The binder covers a helical surface of a DUF4890 domain-containing protein from a Flavobacteriales bacterium. Lysines and arginines crowd this surface, interspersed with threonines, alanines and other uncharged residues. The binder meets it with two helices, the first making most of the contacts.

Target sequence: MKKLIILGAFILTAGLLNAQTQTKKVNQRQKNQTTRIAKGAKSGELTKKETKQLARQQRDIRKTKRNAKADGVVTRKERAVIHQKQNAANRNIKRKKNNSRSRN

Starting binder: DRRRRRRRRRDDRRELVEIIQELIEIIIESMKEDIEDVLRQLQGQRNNGGSGPGPSPSLAPLAKVIREAVKEIIEILKIMRDLW

Here is the predicted structure of the unmutated complex.
């Protein structure tokens, strides 16, 4: 029993470390986008409606990330899905900030 | 009409604060995950080697993550201060 537990912990630990490092860019992008949304909402660059819509996208990205990490291994496909959602969110943030400025 | 407009404005402001608080929580969670990842990586290296041979693991990745986390915590505090 002790041998099996130790071997299981080692394999799980190695797998978890690999999966966690594979989401480092995802975490960086999420923090960046979420900060931009919060600052835009505070400054008035984003309306309440726009801020709520963008926040829902971040919540969805967070949920997708949590689900991917729950198995202990984040696959290349799961990372691609998260990045696709983050790409869409990035475009929405830019579009909504441009609309609220009503210039350029 | 004036009373309804004031109530709507007040409700919108409160809802906006709640949304921003949720966004701040998402940022904090991401920082925790980054720190935990680095700590687990360092613990795995120590456990594997014990007092093992070869060079010690670099602390540079941990220092970088902590510095980034400190910068982001300061940013969060600025956002929260302006909300309050």
């Amino acid at each position: 029993m002790k041998k099996l537990i130790i071997l299981g912990a080692f394999i799980l630990t190695a797998g978890l470390l690999n999966a966690q490092t594979q989401t480092k860019k995802v975490n960086q992008r999420q923090k960046n986008q979420t900060t931009r949304i919060a600052k835009g909402a505070k400054s008035g660059e984003l309306t309440k409606k726009e801020t709520k819509q963008l926040a829902r996208q971040q919540r969805d990205i967070r949920k997708t990330k949590r689900n991917a990490k729950a198995d202990g291994v984040v696959t290349r496909k799961e990372r691609a899905v998260i990045h696709q959602k983050q790409n869409a969110a990035n475009r929405n943030i830019k579009r909504k900030k441009n609309n609220s400025r009503s210039r350029n | 009409d004036r009373r309804r407009r004031r109530r709507r404005r007040r409700d919108d402001r409160r809802e906006l604060v709640e949304i921003i608080q949720e966004l701040i929580e998402i940022i904090i969670e991401s920082m925790k995950e980054d720190i935990e990842d680095v700590l687990r990586q360092l613990q795995g290296q120590r456990n594997n080697g014990g007092s093992g041979p070869g060079p010690s693991p670099s602390l540079a990745p941990l220092a970088k993550v902590i510095r980034e986390a400190v910068k982001e915590i300061i940013e969060i505090l600025k956002i929260m201060r302006d909300l309050w």

Every structure and effect on binding here is a prediction model's best guess, and none has been measured. Each variant carries one binder mutation and is compared with the current lead, initially the starting design.

## Glu29Lys

What happens when glutamate 29, in the first helix, changes to lysine?

Prediction: Binding is weaker. Glu29 forms salt bridges with the target's Arg62 and Arg66, so a positive charge here probably meets repulsion. The variant cannot be placed reliably, leaving its contacts unknown.

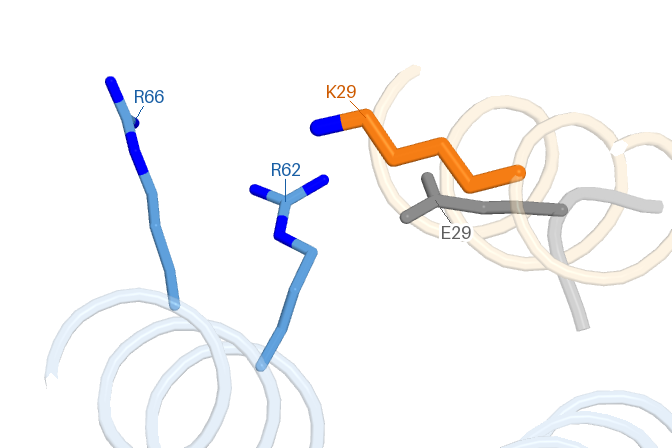
Glu29Lys beside target Arg62 and Arg66, with the old side chain gray, the new one orange and target residues blue. Here and below, any dashes link polar atoms that lie close in one sampled model; the discussion ignores those that don't recur across predictions.

## Asn48Gln

Does mutating asparagine 48 to glutamine, also in the first helix, matter?

Prediction: The variant ranks about level. Neither amide makes lasting contact with the target, which may explain the indifference.

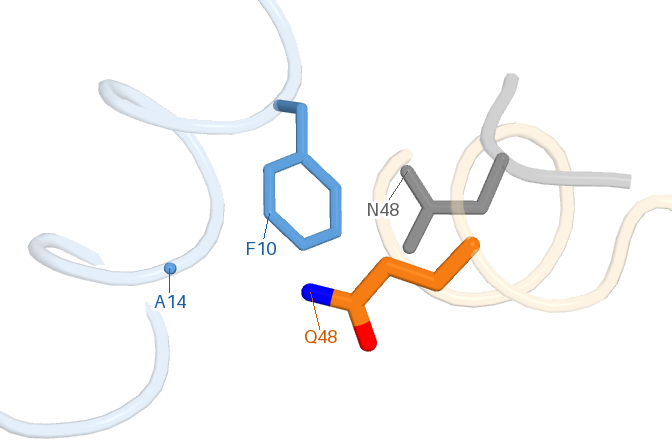
Asn48Gln with target Phe10 and Ala14.

## Glu75Val

How does changing glutamate 75 to valine affect the second helix?

Prediction: It is tolerated. Glu75 rests against the target's Lys39 and pairs with its charge, whereas valine only grazes Lys39 and Thr35. This salt bridge appears dispensable.

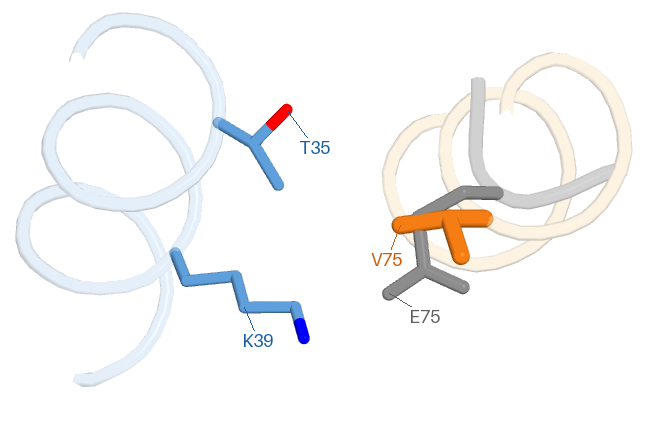
Glu75Val with target Thr35 and Lys39.

## Ile79Leu

What about isoleucine 79 to leucine, a turn further along?

Prediction: Affinity is essentially unchanged. Isoleucine brushes the target's Ala38 and Lys39, while leucine settles against Ala38. Either hydrophobic shape seems adequate.

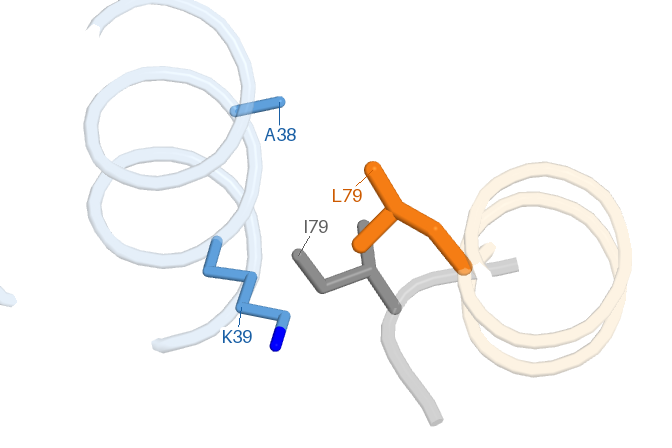
Ile79Leu with target Ala38 and Lys39.

## Glu75Lys

What does mutating glutamate 75 to lysine do?

Prediction: The ranking holds steady. Lysine gives up the contact with target Lys39, and the binder's Glu72 also lets go of target Lys31. The flexible lysine may simply avoid the nearby positive charge.

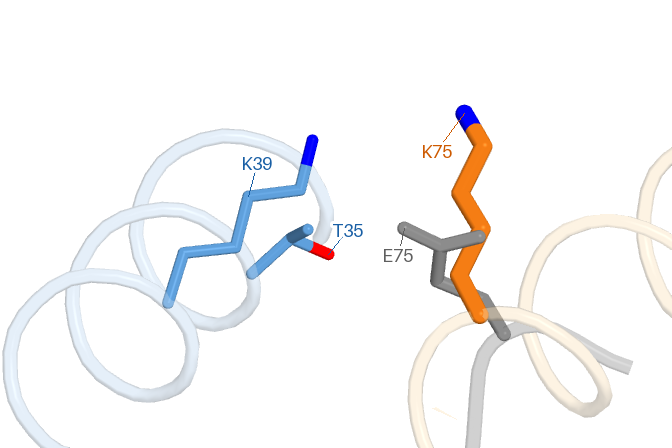
Glu75Lys with target Thr35 and Lys39.

## Ile27Val

How does isoleucine 27 to valine fare in the first helix?

Prediction: It is expected to hurt. Isoleucine lies against the target's Lys31, Thr34 and Thr35, but valine no longer reaches Thr35. The shorter side chain probably fills this space less well. The binder's Glu15 also loses its salt bridge to target Lys48.

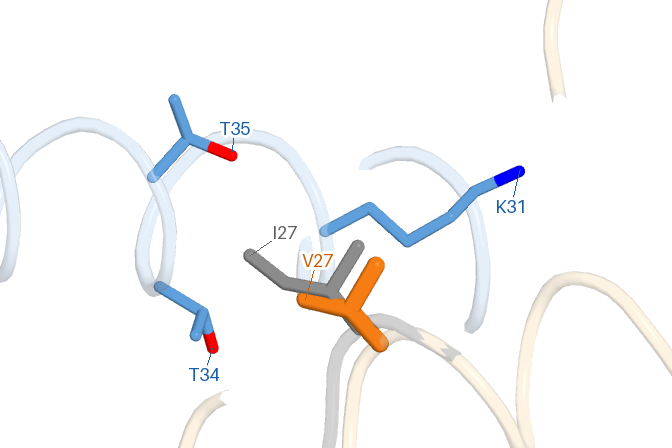
Ile27Val with target Lys31, Thr34 and Thr35.

## Glu22Ala

What follows from changing glutamate 22 to alanine?

Prediction: Binding stays much the same. The first helix loses a salt bridge to target Arg59, while the binder's Ile79 gains contact with target Ala38 and Lys42. The charge pair may be worth little, or the new packing may offset it.

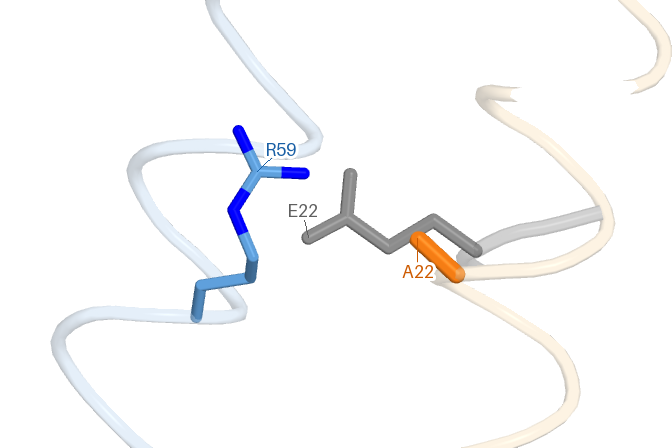
Glu22Ala with target Arg59.

## Glu15Asp

Does changing glutamate 15 to aspartate, early in the first helix, make a difference?

Prediction: Affinity is lower. Glutamate leans on the target's Lys48 and forms salt bridges with Lys48 and Lys52. Aspartate keeps only the Lys48 charge pairing, suggesting that reach matters along with charge.

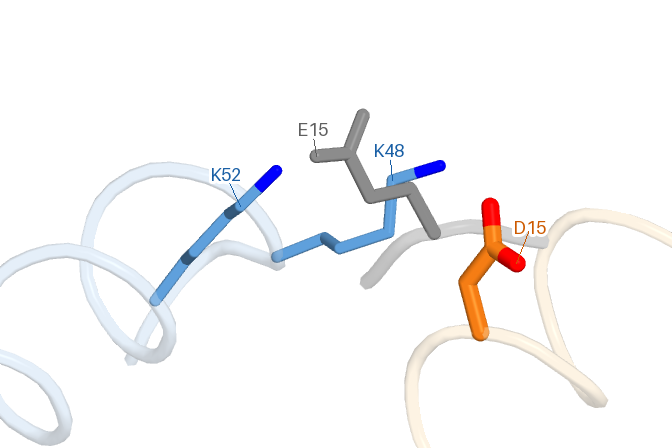
Glu15Asp with target Lys48 and Lys52.

## Glu33Thr

What is the effect of glutamate 33 to threonine in the same helix?

Prediction: The mutation is tolerated. Salt bridges to the target's Lys65 and Lys69 give way to a hydrogen bond with its Asn27, which may compensate.

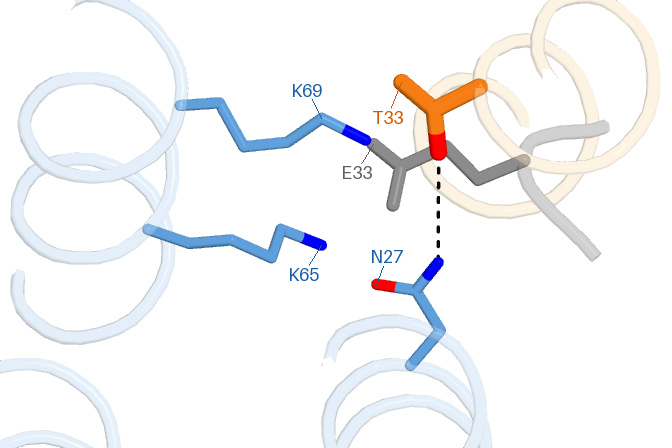
Glu33Thr with target Asn27, Lys65 and Lys69.

## Asp37Gln

And aspartate 37 to glutamine, one turn on?

Prediction: This variant ranks worse. Asp37 only skims the target's Gln20, Thr21, Thr23 and Lys69, and the mutant has no dependable modelled placement. Lost negative charge could matter, but such faint contacts do not explain the result.

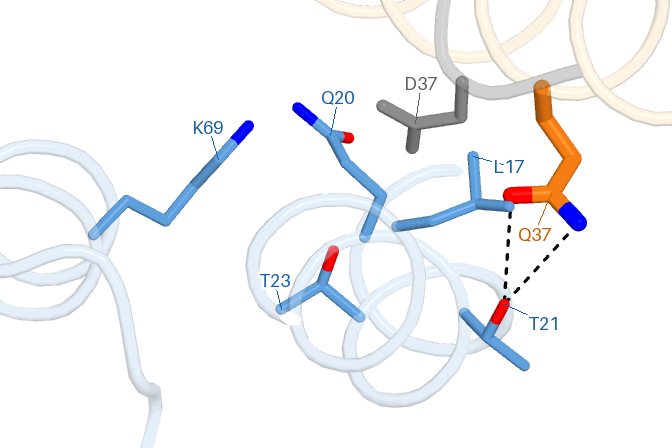
Asp37Gln with target Leu17, Gln20, Thr21, Thr23 and Lys69.

## Glu72His

What happens when glutamate 72, in the second helix, changes to histidine?

Prediction: Binding is stronger, and this variant becomes the current lead. Glutamate rests on target Lys31 and forms a salt bridge with it. Histidine gives up the bridge but lies against the target's Lys31 and Asn32, hydrogen bonding to Asn32 and Thr35. The binder's Ile76 also comes to rest on target Thr35 and Ala38. A polar ring seems to suit this patch by combining packing with hydrogen bonds.

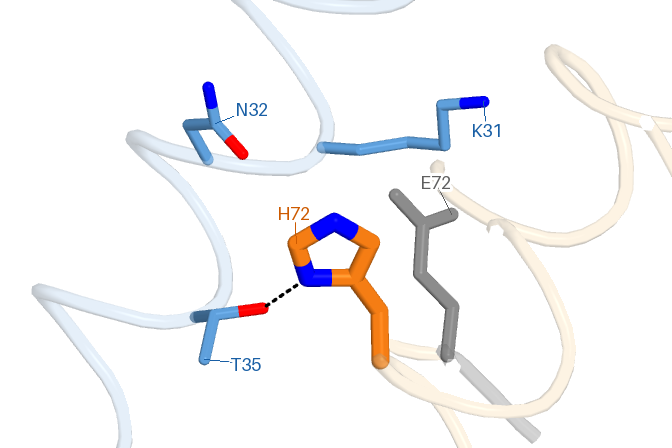
Glu72His with target Lys31, Asn32 and Thr35.

## Leu83Tyr

How does leucine 83 to tyrosine fare at the end of the second helix?

Prediction: Affinity is far lower. Neither residue holds onto the target, and the binder's distant Leu16 loses contact with target Thr51. The contacts do not account for so large a drop, though the bulky ring might disturb the binder's own packing.

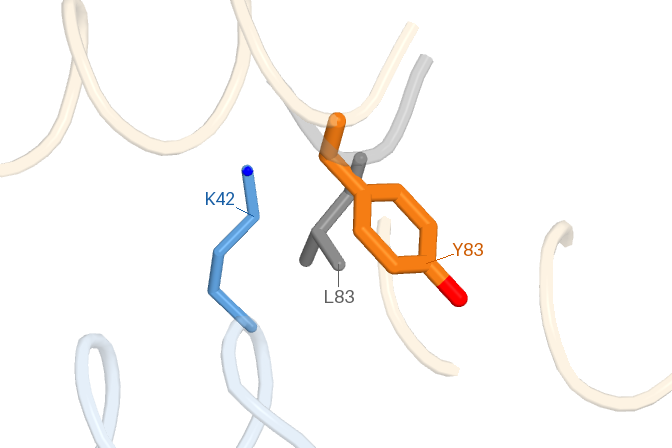
Leu83Tyr with target Lys42, the old binder overlaid on the new pose.

## Ser30Ala

What does serine 30 to alanine do in the first helix?

Prediction: There is no appreciable change in rank. Serine touches target Asn27 and hydrogen bonds to target Lys65. Alanine loses that bond but stays against Asn27, bonding to it through the backbone. The hydroxyl appears optional.

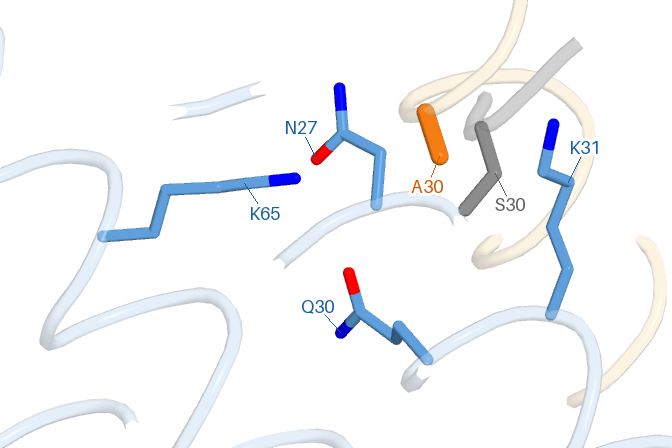
Ser30Ala with target Asn27, Gln30, Lys31 and Lys65.

## Glu75Leu

What comes of mutating glutamate 75 to leucine?

Prediction: It is expected to hurt. Both side chains lie against target Lys39, but contacts shift elsewhere: the binder's Asp12 and Glu15 stop packing against target Lys48, and its Ser30 loses the bond to target Lys65. Valine and lysine are tolerated in the starting design, so lost charge alone is an unlikely cause, and the local contacts offer no explanation.

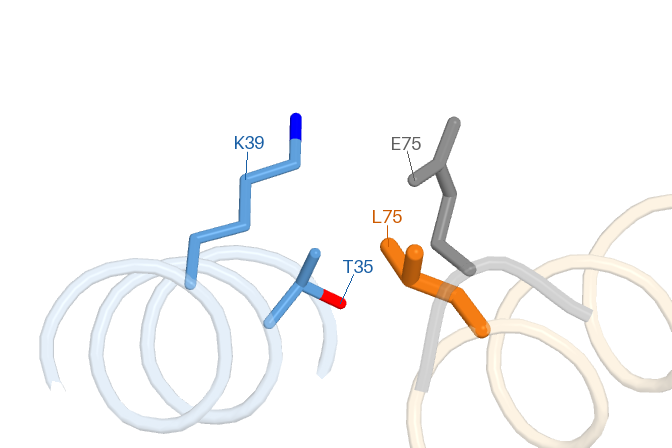
Glu75Leu with target Thr35 and Lys39.

## Asp34Asn

How does the first helix respond to aspartate 34 to asparagine?

Prediction: Binding is much weaker. Asp34 nestles against the target's Asn27, hydrogen bonds to it and forms a salt bridge with target Lys31. Asparagine is similar in shape but neutral, which points to the charge, although the variant's pose is too uncertain to interpret.

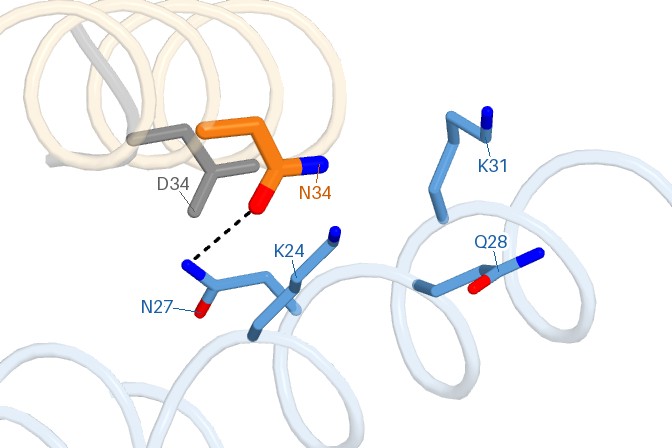
Asp34Asn with target Lys24, Asn27, Gln28 and Lys31.

## Ile76His

What happens with isoleucine 76 to histidine in the second helix?

Prediction: The variant ranks far better and becomes the current lead, keeping His72. Isoleucine sits against the target's Thr35 and Ala38. Histidine retains those contacts, extends to target Thr34 and hydrogen bonds to its backbone. The ring probably covers this patch of small residues while satisfying a polar group that isoleucine cannot. In the first helix, Ile20 gains contact with target Ala38 and Leu23 with target Gln58, while Ile27 leaves target Thr34.

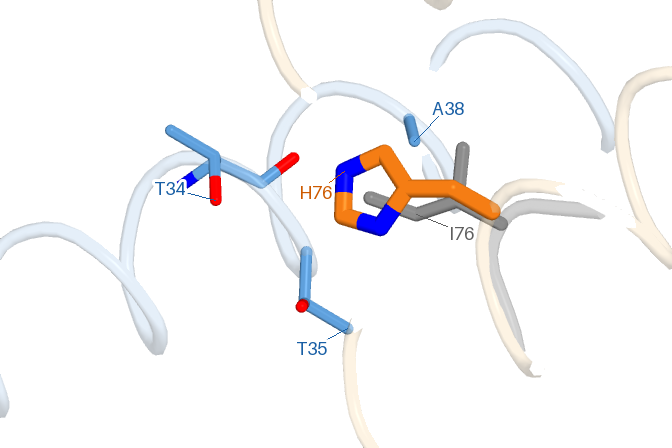
Ile76His with target Thr34, Thr35 and Ala38.

## Asp34Asn with His76

What does aspartate 34 to asparagine do with both histidines present?

Prediction: It is highly damaging again. Asparagine keeps the hydrogen bond to target Asn27 but loses the packing there and the salt bridge to target Lys31. The binder's His72 also loses its bond to target Thr35. The negative charge plausibly helps hold this region together.

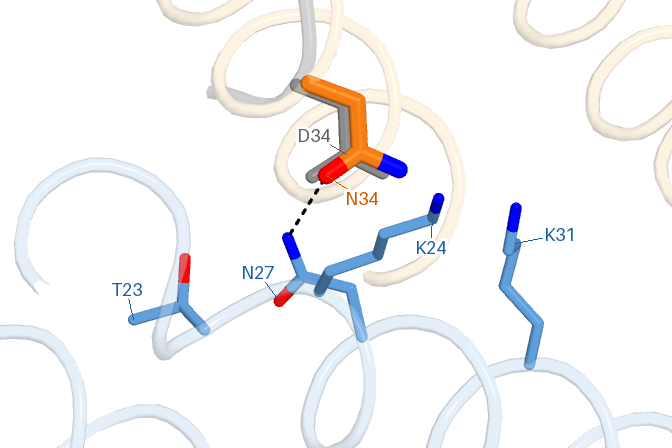
Asp34Asn with target Thr23, Lys24, Asn27 and Lys31.

## Ile27Thr

How does changing isoleucine 27 to threonine turn out?

Prediction: Affinity is lower. Threonine still touches target Lys31 and adds a hydrogen bond to target Thr34. However, the binder's His72 loses its bond to target Asn32, and its His76 loses contact with target Ala38. Together with the valine result, this suggests that isoleucine's hydrophobic bulk supports the surrounding fit.

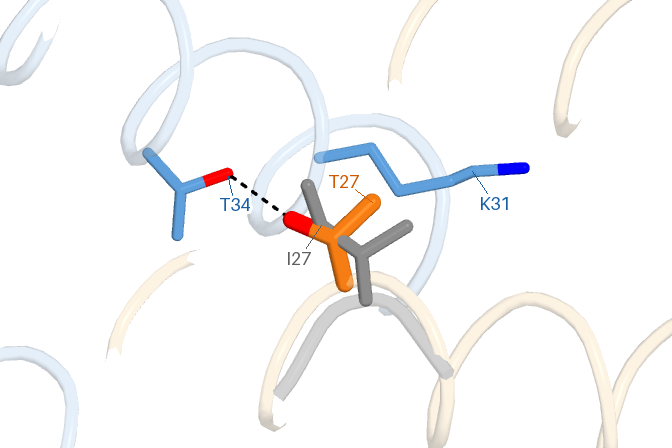
Ile27Thr with target Lys31 and Thr34.

## What this target wants

The best design carries glutamate 72 to histidine and isoleucine 76 to histidine. It ranks far better than the start, with a confidently modelled interface.

Final binder: DRRRRRRRRRDDRRELVEIIQELIEIIIESMKEDIEDVLRQLQGQRNNGGSGPGPSPSLAPLAKVIREAVKHIIEHLKIMRDLW

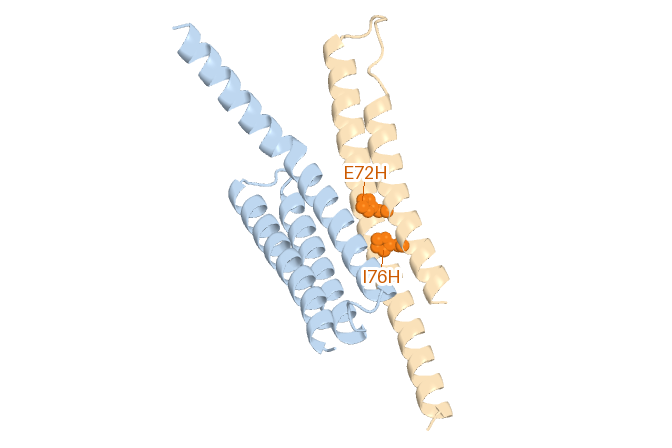
The final complex, with the target pale blue, the binder pale orange and side chains that differ from the start as orange spheres.

The predictions favor histidines at binder positions 72 and 76, where rings can both pack and hydrogen bond along the target's Lys31 to Ala38 stretch. They also favor a full-sized isoleucine at binder position 27. The binder's Leu16, Ile19, Ile20, Leu23 and Ile26 complete the modelled hydrophobic face, though none is tested by mutation.

Negative charge is favored at particular binder sites: Asp34 against target Lys31, Glu15 with enough reach for target Lys48 and Lys52, and Glu29 beside target Arg62 and Arg66. Asp37 also looks worth keeping, for less certain reasons. Binder positions 22, 30, 33, 48 and 79 tolerate the substitutions tried, so a salt bridge in the model is not always needed.

In the binder, the predictions argue against neutralizing Asp34, reversing the charge of Glu29, shortening Glu15 or Ile27, and placing leucine at 75 or tyrosine at 83.